The starting design was a nanobody directed at the H15 domain of histone H1C from Chironomus tentans, and it lay across the domain's helices and adjoining loops, using its CDRs and part of its framework. All structures and all effects on binding described here were computed, not measured.

Target sequence: THPPVSEMVFNAVKTLKERGGSSLQAIKKFLIAQYKVDVDKLDTFIKKYLKSAVEKGQLLQTKGKGALGSFKLPA

Starting design: EVQLVESGGGLVQPGGSLTLSCAASGFTFSIYWMAWYRQAPGKKRELVAGITTSGLTTYADSVKGRFTISRDNAKNSVYLQMNSLRAEDTAVYYCAAFLFDDSSGETFDYWGQGTLVTVSS

Modelled complex:
């Protein structure tokens, strides 16, 4: 088992703190390393959460469209 | 029925402090992310602070170091301690609850009615 996808992804973005934001690939790599989860099985839910979080202002998308960009905590 | 009821808003002078409270009912509080948003006249509603189910927090840069979000799952309540208030903090503050459901990918959002905070001489 693992924490909710929303918690894992939020923690990845908060922990990575990459200057231009963290890409989907970087987030997935973090999830594998930290939580030992199958990110291919979670792919749809990761992308849905990222889109929702940007819409709600919980995350900022710095590059790209939809779930294909980079994500950071809001300023 | 789901309810989020904010309290603690009011008029305060610059440099002052207020504590906002939000009492939740009608849902399983402990599995929801809780957040405070605010909306000033003529501006978009913005995230002020958020707190996850495990206690991870986030803050808008404009309030970092001055505001503290906390939650008490036993009381189904979330709080915003606002210190060193400034005129630009004047806004209606909204409590919000969010759940992202891992089994379906559905999102559930609940919003309070808001409490007015006015920071003025």
């Amino acid at each position: 088992t693992h924490p909710p996808v929303s918690e894992m992804v939020f923690n990845a973005v908060k922990t990575l703190k990459e200057r231009g934001g963290s890409s989907l690939q970087a987030i997935k790599k973090f999830l594998i390393a930290q939580y030992k989860v199958d990110v291919d099985k979670l792919d749809t839910f990761i992308k849905k959460y990222l889109k929702s979080a940007v819409e709600k202002g919980q995350l900022l998308q710095t590059k790209g469209k939809g779930a294909l960009g980079s994500f950071k905590l809001p300023a | 029925e789901v309810q989020l009821v904010e309290s603690g808003g009011g008029l305060v002078q610059p440099g002052g402090s207020l504590t906002l409270s939000c009492a939740a009912s009608g849902f399983t509080f402990s599995i929801y992310w809780m957040a405070w948003y605010r909306q000033a006249p003529g501006k978009k509603r913005e995230l002020v602070a958020g707190i996850t189910t495990s206690g991870l927090t986030t803050y808008a840069d404009s309030v970092k170091g001055r505001f503290t979000i906390s939650r008490d799952n036993a009381k189904n309540s979330v709080y915003l301690q606002m210190n060193s208030l400034r005129a630009e903090d004047t806004a209606v503050y909204y409590c919000a609850a969010f759940l992202f459901d891992d089994s379906s990918g559905e999102t559930f959002d609940y919003w309070g009615q808001g409490t007015l905070v006015t920071v003025s001489s």

Residues were numbered sequentially along each chain, not by an antibody scheme. Binder Trp33 of CDR1 and Thr52, Leu56 and Thr58 of CDR2 surrounded target Phe10. Binder Thr53 and Ser54 hydrogen-bonded to target Glu7, and the backbone of binder Thr57 to target Lys14. In CDR3, Phe100 lay against target Val5, Phe45, Lys48 and Tyr49, while Asp102 met target Pro4 and Val5. Target Lys56 was held by binder Tyr37, Phe98 and a salt bridge from Asp109. Each candidate was built on the working design, the best so far, and compared with it.

Engineered into the starting design, S54T was predicted to preserve binding. Threonine kept the hydroxyl at this CDR2 position and the hydrogen bond to target Glu7, so the added methyl group appeared to be tolerated without benefit. Ser54 was retained.

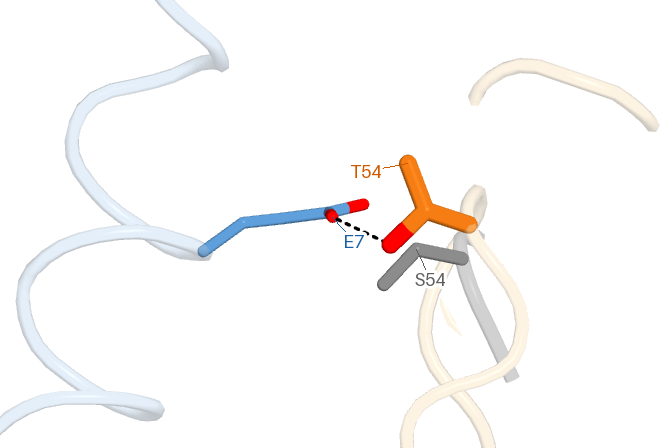
The S54T substitution beside target Glu7, with the old side chain in gray, the new one in orange and the target in blue. Only one of the repeated predictions is pictured each time, with dashes for its possible hydrogen bonds; only those that persist from model to model count as bonds in the text.

For the D109W candidate, the computed affinity held steady. In CDR3, the salt bridge to target Lys56 gave way to tryptophan packing against target Lys56 and Gln58. The new surface contact may have offset the lost charge pair, and the substitution was not adopted.

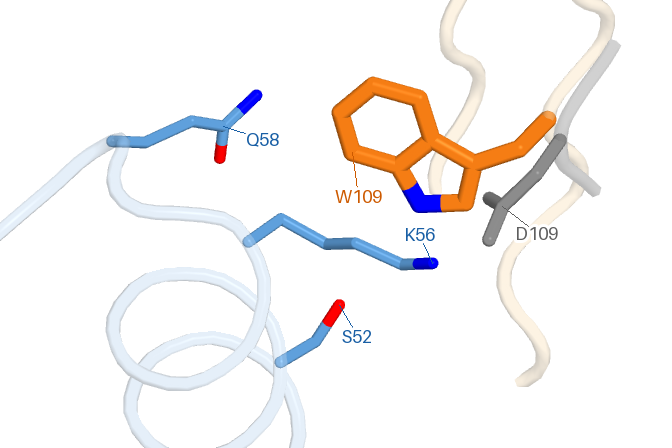
The D109W substitution with target Ser52, Lys56 and Gln58.

The modelled effect of T57E on binding was neutral. This CDR2 residue bonded to target Lys14 through its backbone, which glutamate did equally well, and the added charge formed no salt bridge. The working design stayed as it was.

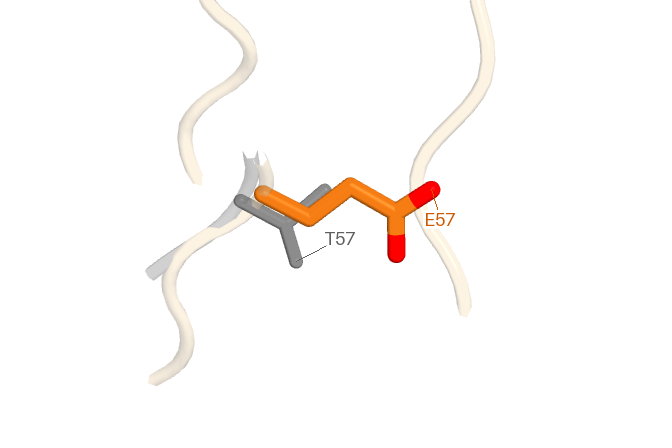
The T57E substitution, with no target residue near enough to be drawn.

T53I was a predicted gain for binding. Threonine had hydrogen-bonded to target Glu7 through both side chain and backbone, whereas isoleucine rested against target Pro4. A nonpolar side chain on the proline ring was apparently worth more than those bonds, perhaps because binder Ser54 still gave the glutamate a partner. This CDR2 substitution was carried forward.

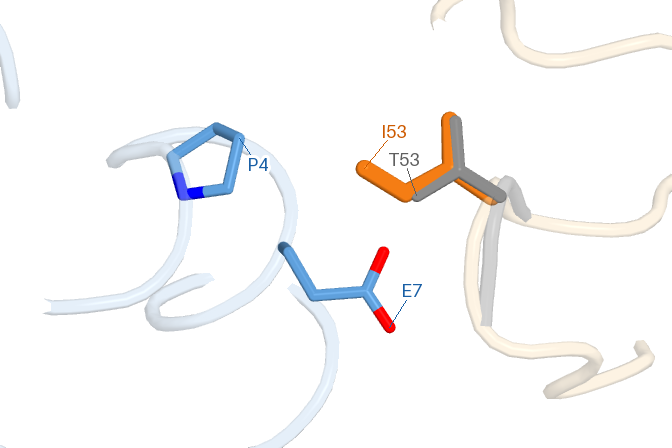
The T53I substitution with target Pro4 and Glu7.

F100V in the binder was expected to lower affinity. The CDR3 phenylalanine had lain along a target helix at Phe45, Lys48 and Tyr49, but valine only grazed target Lys48, Tyr49 and Ser52. It was probably too short to reach that surface properly, and Phe100 was kept.

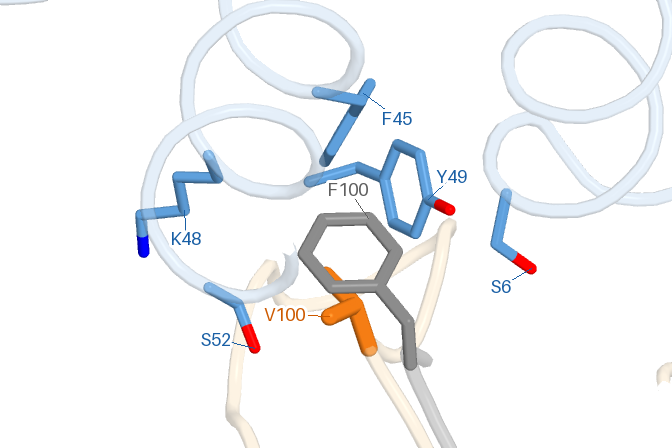
The F100V substitution with target Ser6, Phe45, Lys48, Tyr49 and Ser52.

The binder was next changed by I53H and S103W together, and predicted binding was impaired. His53 kept the contact with target Pro4 and added packing and a hydrogen bond to target Glu7, while binder Thr52 lost its own bond to that glutamate. In CDR3, Trp103 merely brushed target Phe45, as serine had. This candidate alone could not assign the loss to either substitution, and neither was kept.

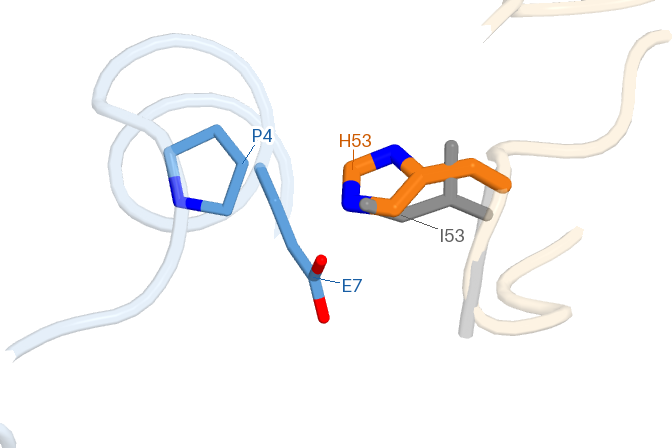
The I53H substitution with target Pro4 and Glu7.

Introduced into the working design, D102F preserved modelled binding. The CDR3 aspartate had packed against target Pro4 and Val5 and hydrogen-bonded to the Val5 backbone, whereas phenylalanine made only glancing contact with target Phe45. Gains elsewhere, including a hydrogen bond from binder Trp33 to target Ser6, may have compensated. Asp102 remained in place.

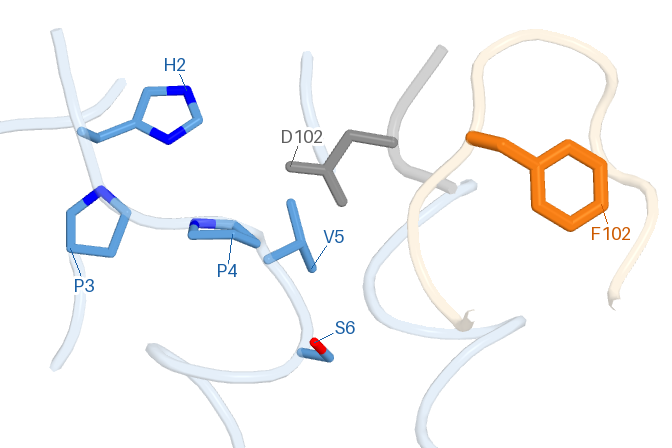
The D102F substitution with the target segment from His2 to Ser6.

For the W33A candidate, predicted affinity was about the same. The CDR1 tryptophan had covered target Ser6, Phe10 and Gln58, and alanine made no lasting contact. Binder Leu56 now reached target Lys14 and binder Phe100 reached target Val5, but the contacts did not fully explain why so large a side chain was dispensable. The working design kept Trp33.

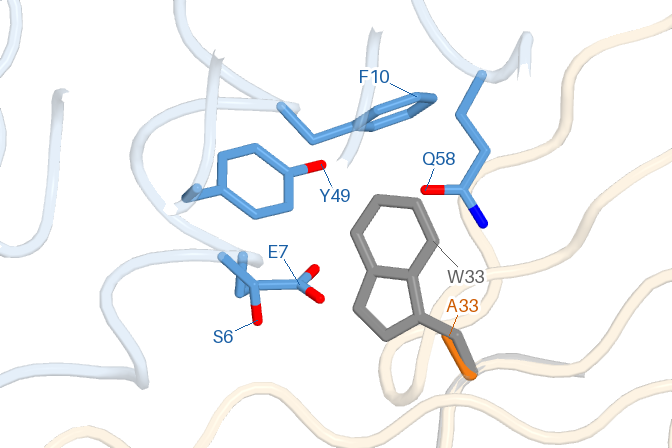
The W33A substitution with target Ser6, Glu7, Phe10, Tyr49 and Gln58.

The combined effect of T58V and S103D was an improvement in computed binding. In CDR2, Val58 stayed against target Phe10 and also reached target Pro74, and a methyl group in place of a hydroxyl plausibly suited these nonpolar rings. Binder Asp103, like serine, scarcely met target Phe45, although its negative charge could have complemented the lysine-rich domain at a distance. Their contributions could not be separated, and both were carried forward.

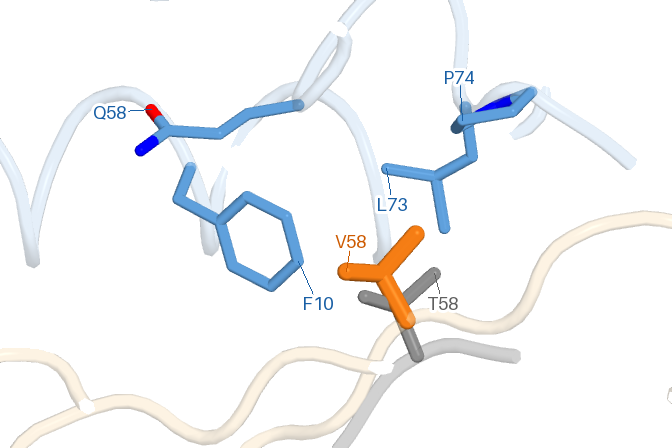
The T58V substitution with target Phe10, Gln58, Leu73 and Pro74.

L56I was a large loss for predicted binding. Like leucine, isoleucine contacted target Phe10 and Asn11, and it also touched target Lys14, but the backbone hydrogen bond from binder Thr57 to that lysine disappeared. Branching closer to the main chain may have displaced this stretch of CDR2. Leu56 was retained.

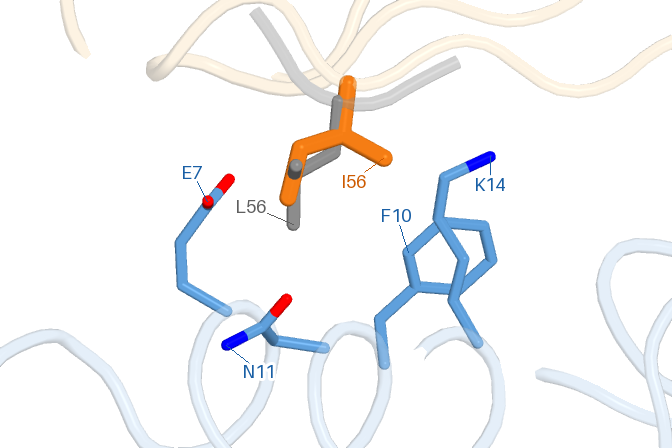
The L56I substitution with target Glu7, Phe10, Asn11 and Lys14.

F100L in the binder was expected to leave affinity intact. Leucine gave up the phenylalanine's contact with target Ser6 but still packed against target Lys48 and Tyr49. Taken with the valine result, this suggested that the position needed nonpolar reach more than an aromatic ring. The substitution offered no advantage and was not adopted.

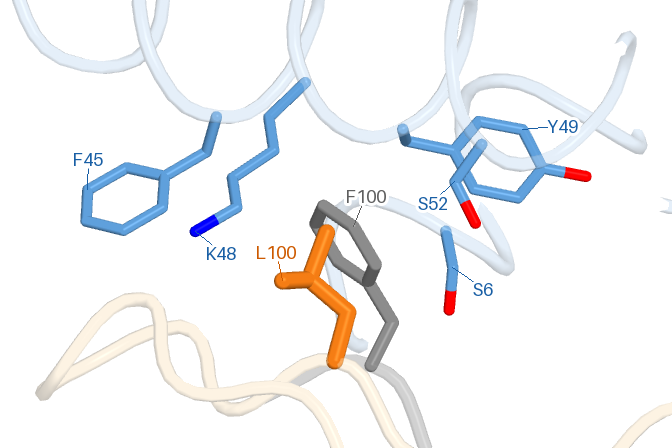
The F100L substitution with target Ser6, Phe45, Lys48, Tyr49 and Ser52.

The binder was then changed by I53H alone, and a severe impairment of modelled binding followed. Histidine again kept the isoleucine's contact with target Pro4 and bonded to target Glu7, while binder Thr52 again lost its bond to that residue. The imidazole may have competed with its neighbor for the glutamate. Ile53 stayed, having outperformed both polar side chains examined there.

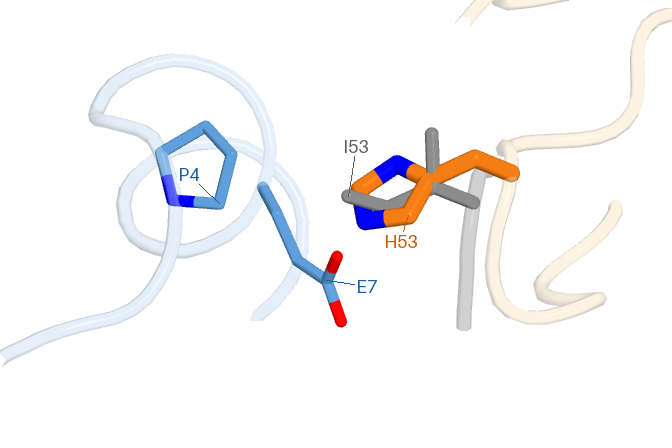
The I53H substitution with target Pro4 and Glu7.

Built into the working design, F108Y was predicted to tighten binding slightly. Neither phenylalanine nor tyrosine at this CDR3 position made a persistent contact with the target, so the contacts did not explain the small gain. Tyr108 was carried forward.

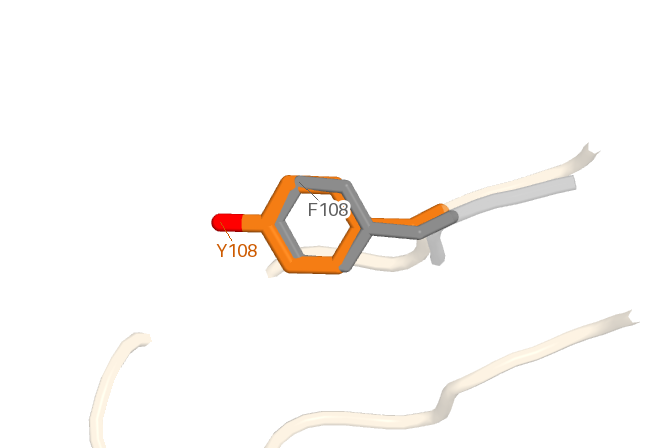
The F108Y substitution, with no target residue near enough to be drawn.

For the W33T candidate, the computed affinity held steady. Tryptophan had hydrogen-bonded to target Ser6 and packed against target Ser6, Phe10, Tyr49 and Gln58, whereas threonine only skimmed Gln58. New contacts from binder Leu47 to target Gly57 and Gln58, and from binder Val58 to target Leu73, may have made up the difference. The result echoed that for alanine, and Trp33 was left unchanged.

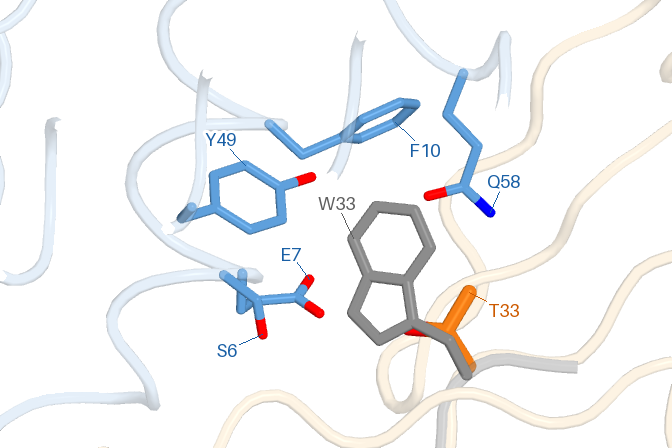
The W33T substitution with target Ser6, Glu7, Phe10, Tyr49 and Gln58.

The best design overall carried T53I, T58V, S103D and F108Y. It ranked far above the starting design in predicted binding, and its interface was modelled with moderate confidence.

Final design: EVQLVESGGGLVQPGGSLTLSCAASGFTFSIYWMAWYRQAPGKKRELVAGITISGLTVYADSVKGRFTISRDNAKNSVYLQMNSLRAEDTAVYYCAAFLFDDDSGETYDYWGQGTLVTVSS

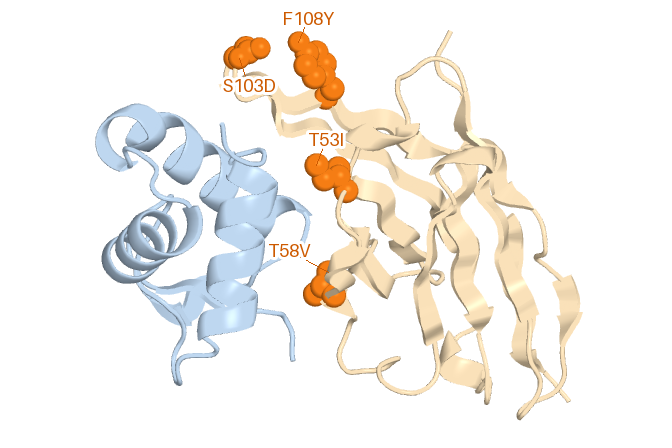
The whole final complex, with the target in pale blue, the binder in pale orange and the side chains that differ from the start as orange spheres.

Against this target, the predictions favored a closely fitted CDR2: isoleucine at binder position 53 against target Pro4, leucine at 56 against target Phe10 and Asn11, and valine at 58 against target Phe10 and Pro74, the last assessed only together with binder Asp103. The favored design also kept hydrogen bonds from the hydroxyl-bearing binder residues 52 and 54 to target Glu7, and from the backbone of binder residue 57 to target Lys14. In CDR3, the predictions favored phenylalanine or leucine at position 100 to reach the helix around target Tyr49, with a slight preference for tyrosine at 108. Binder positions 33, 57, 102 and 109 tolerated the replacements examined, despite their contacts. The choices to avoid were histidine at 53, isoleucine at 56 and a side chain as short as valine at 100.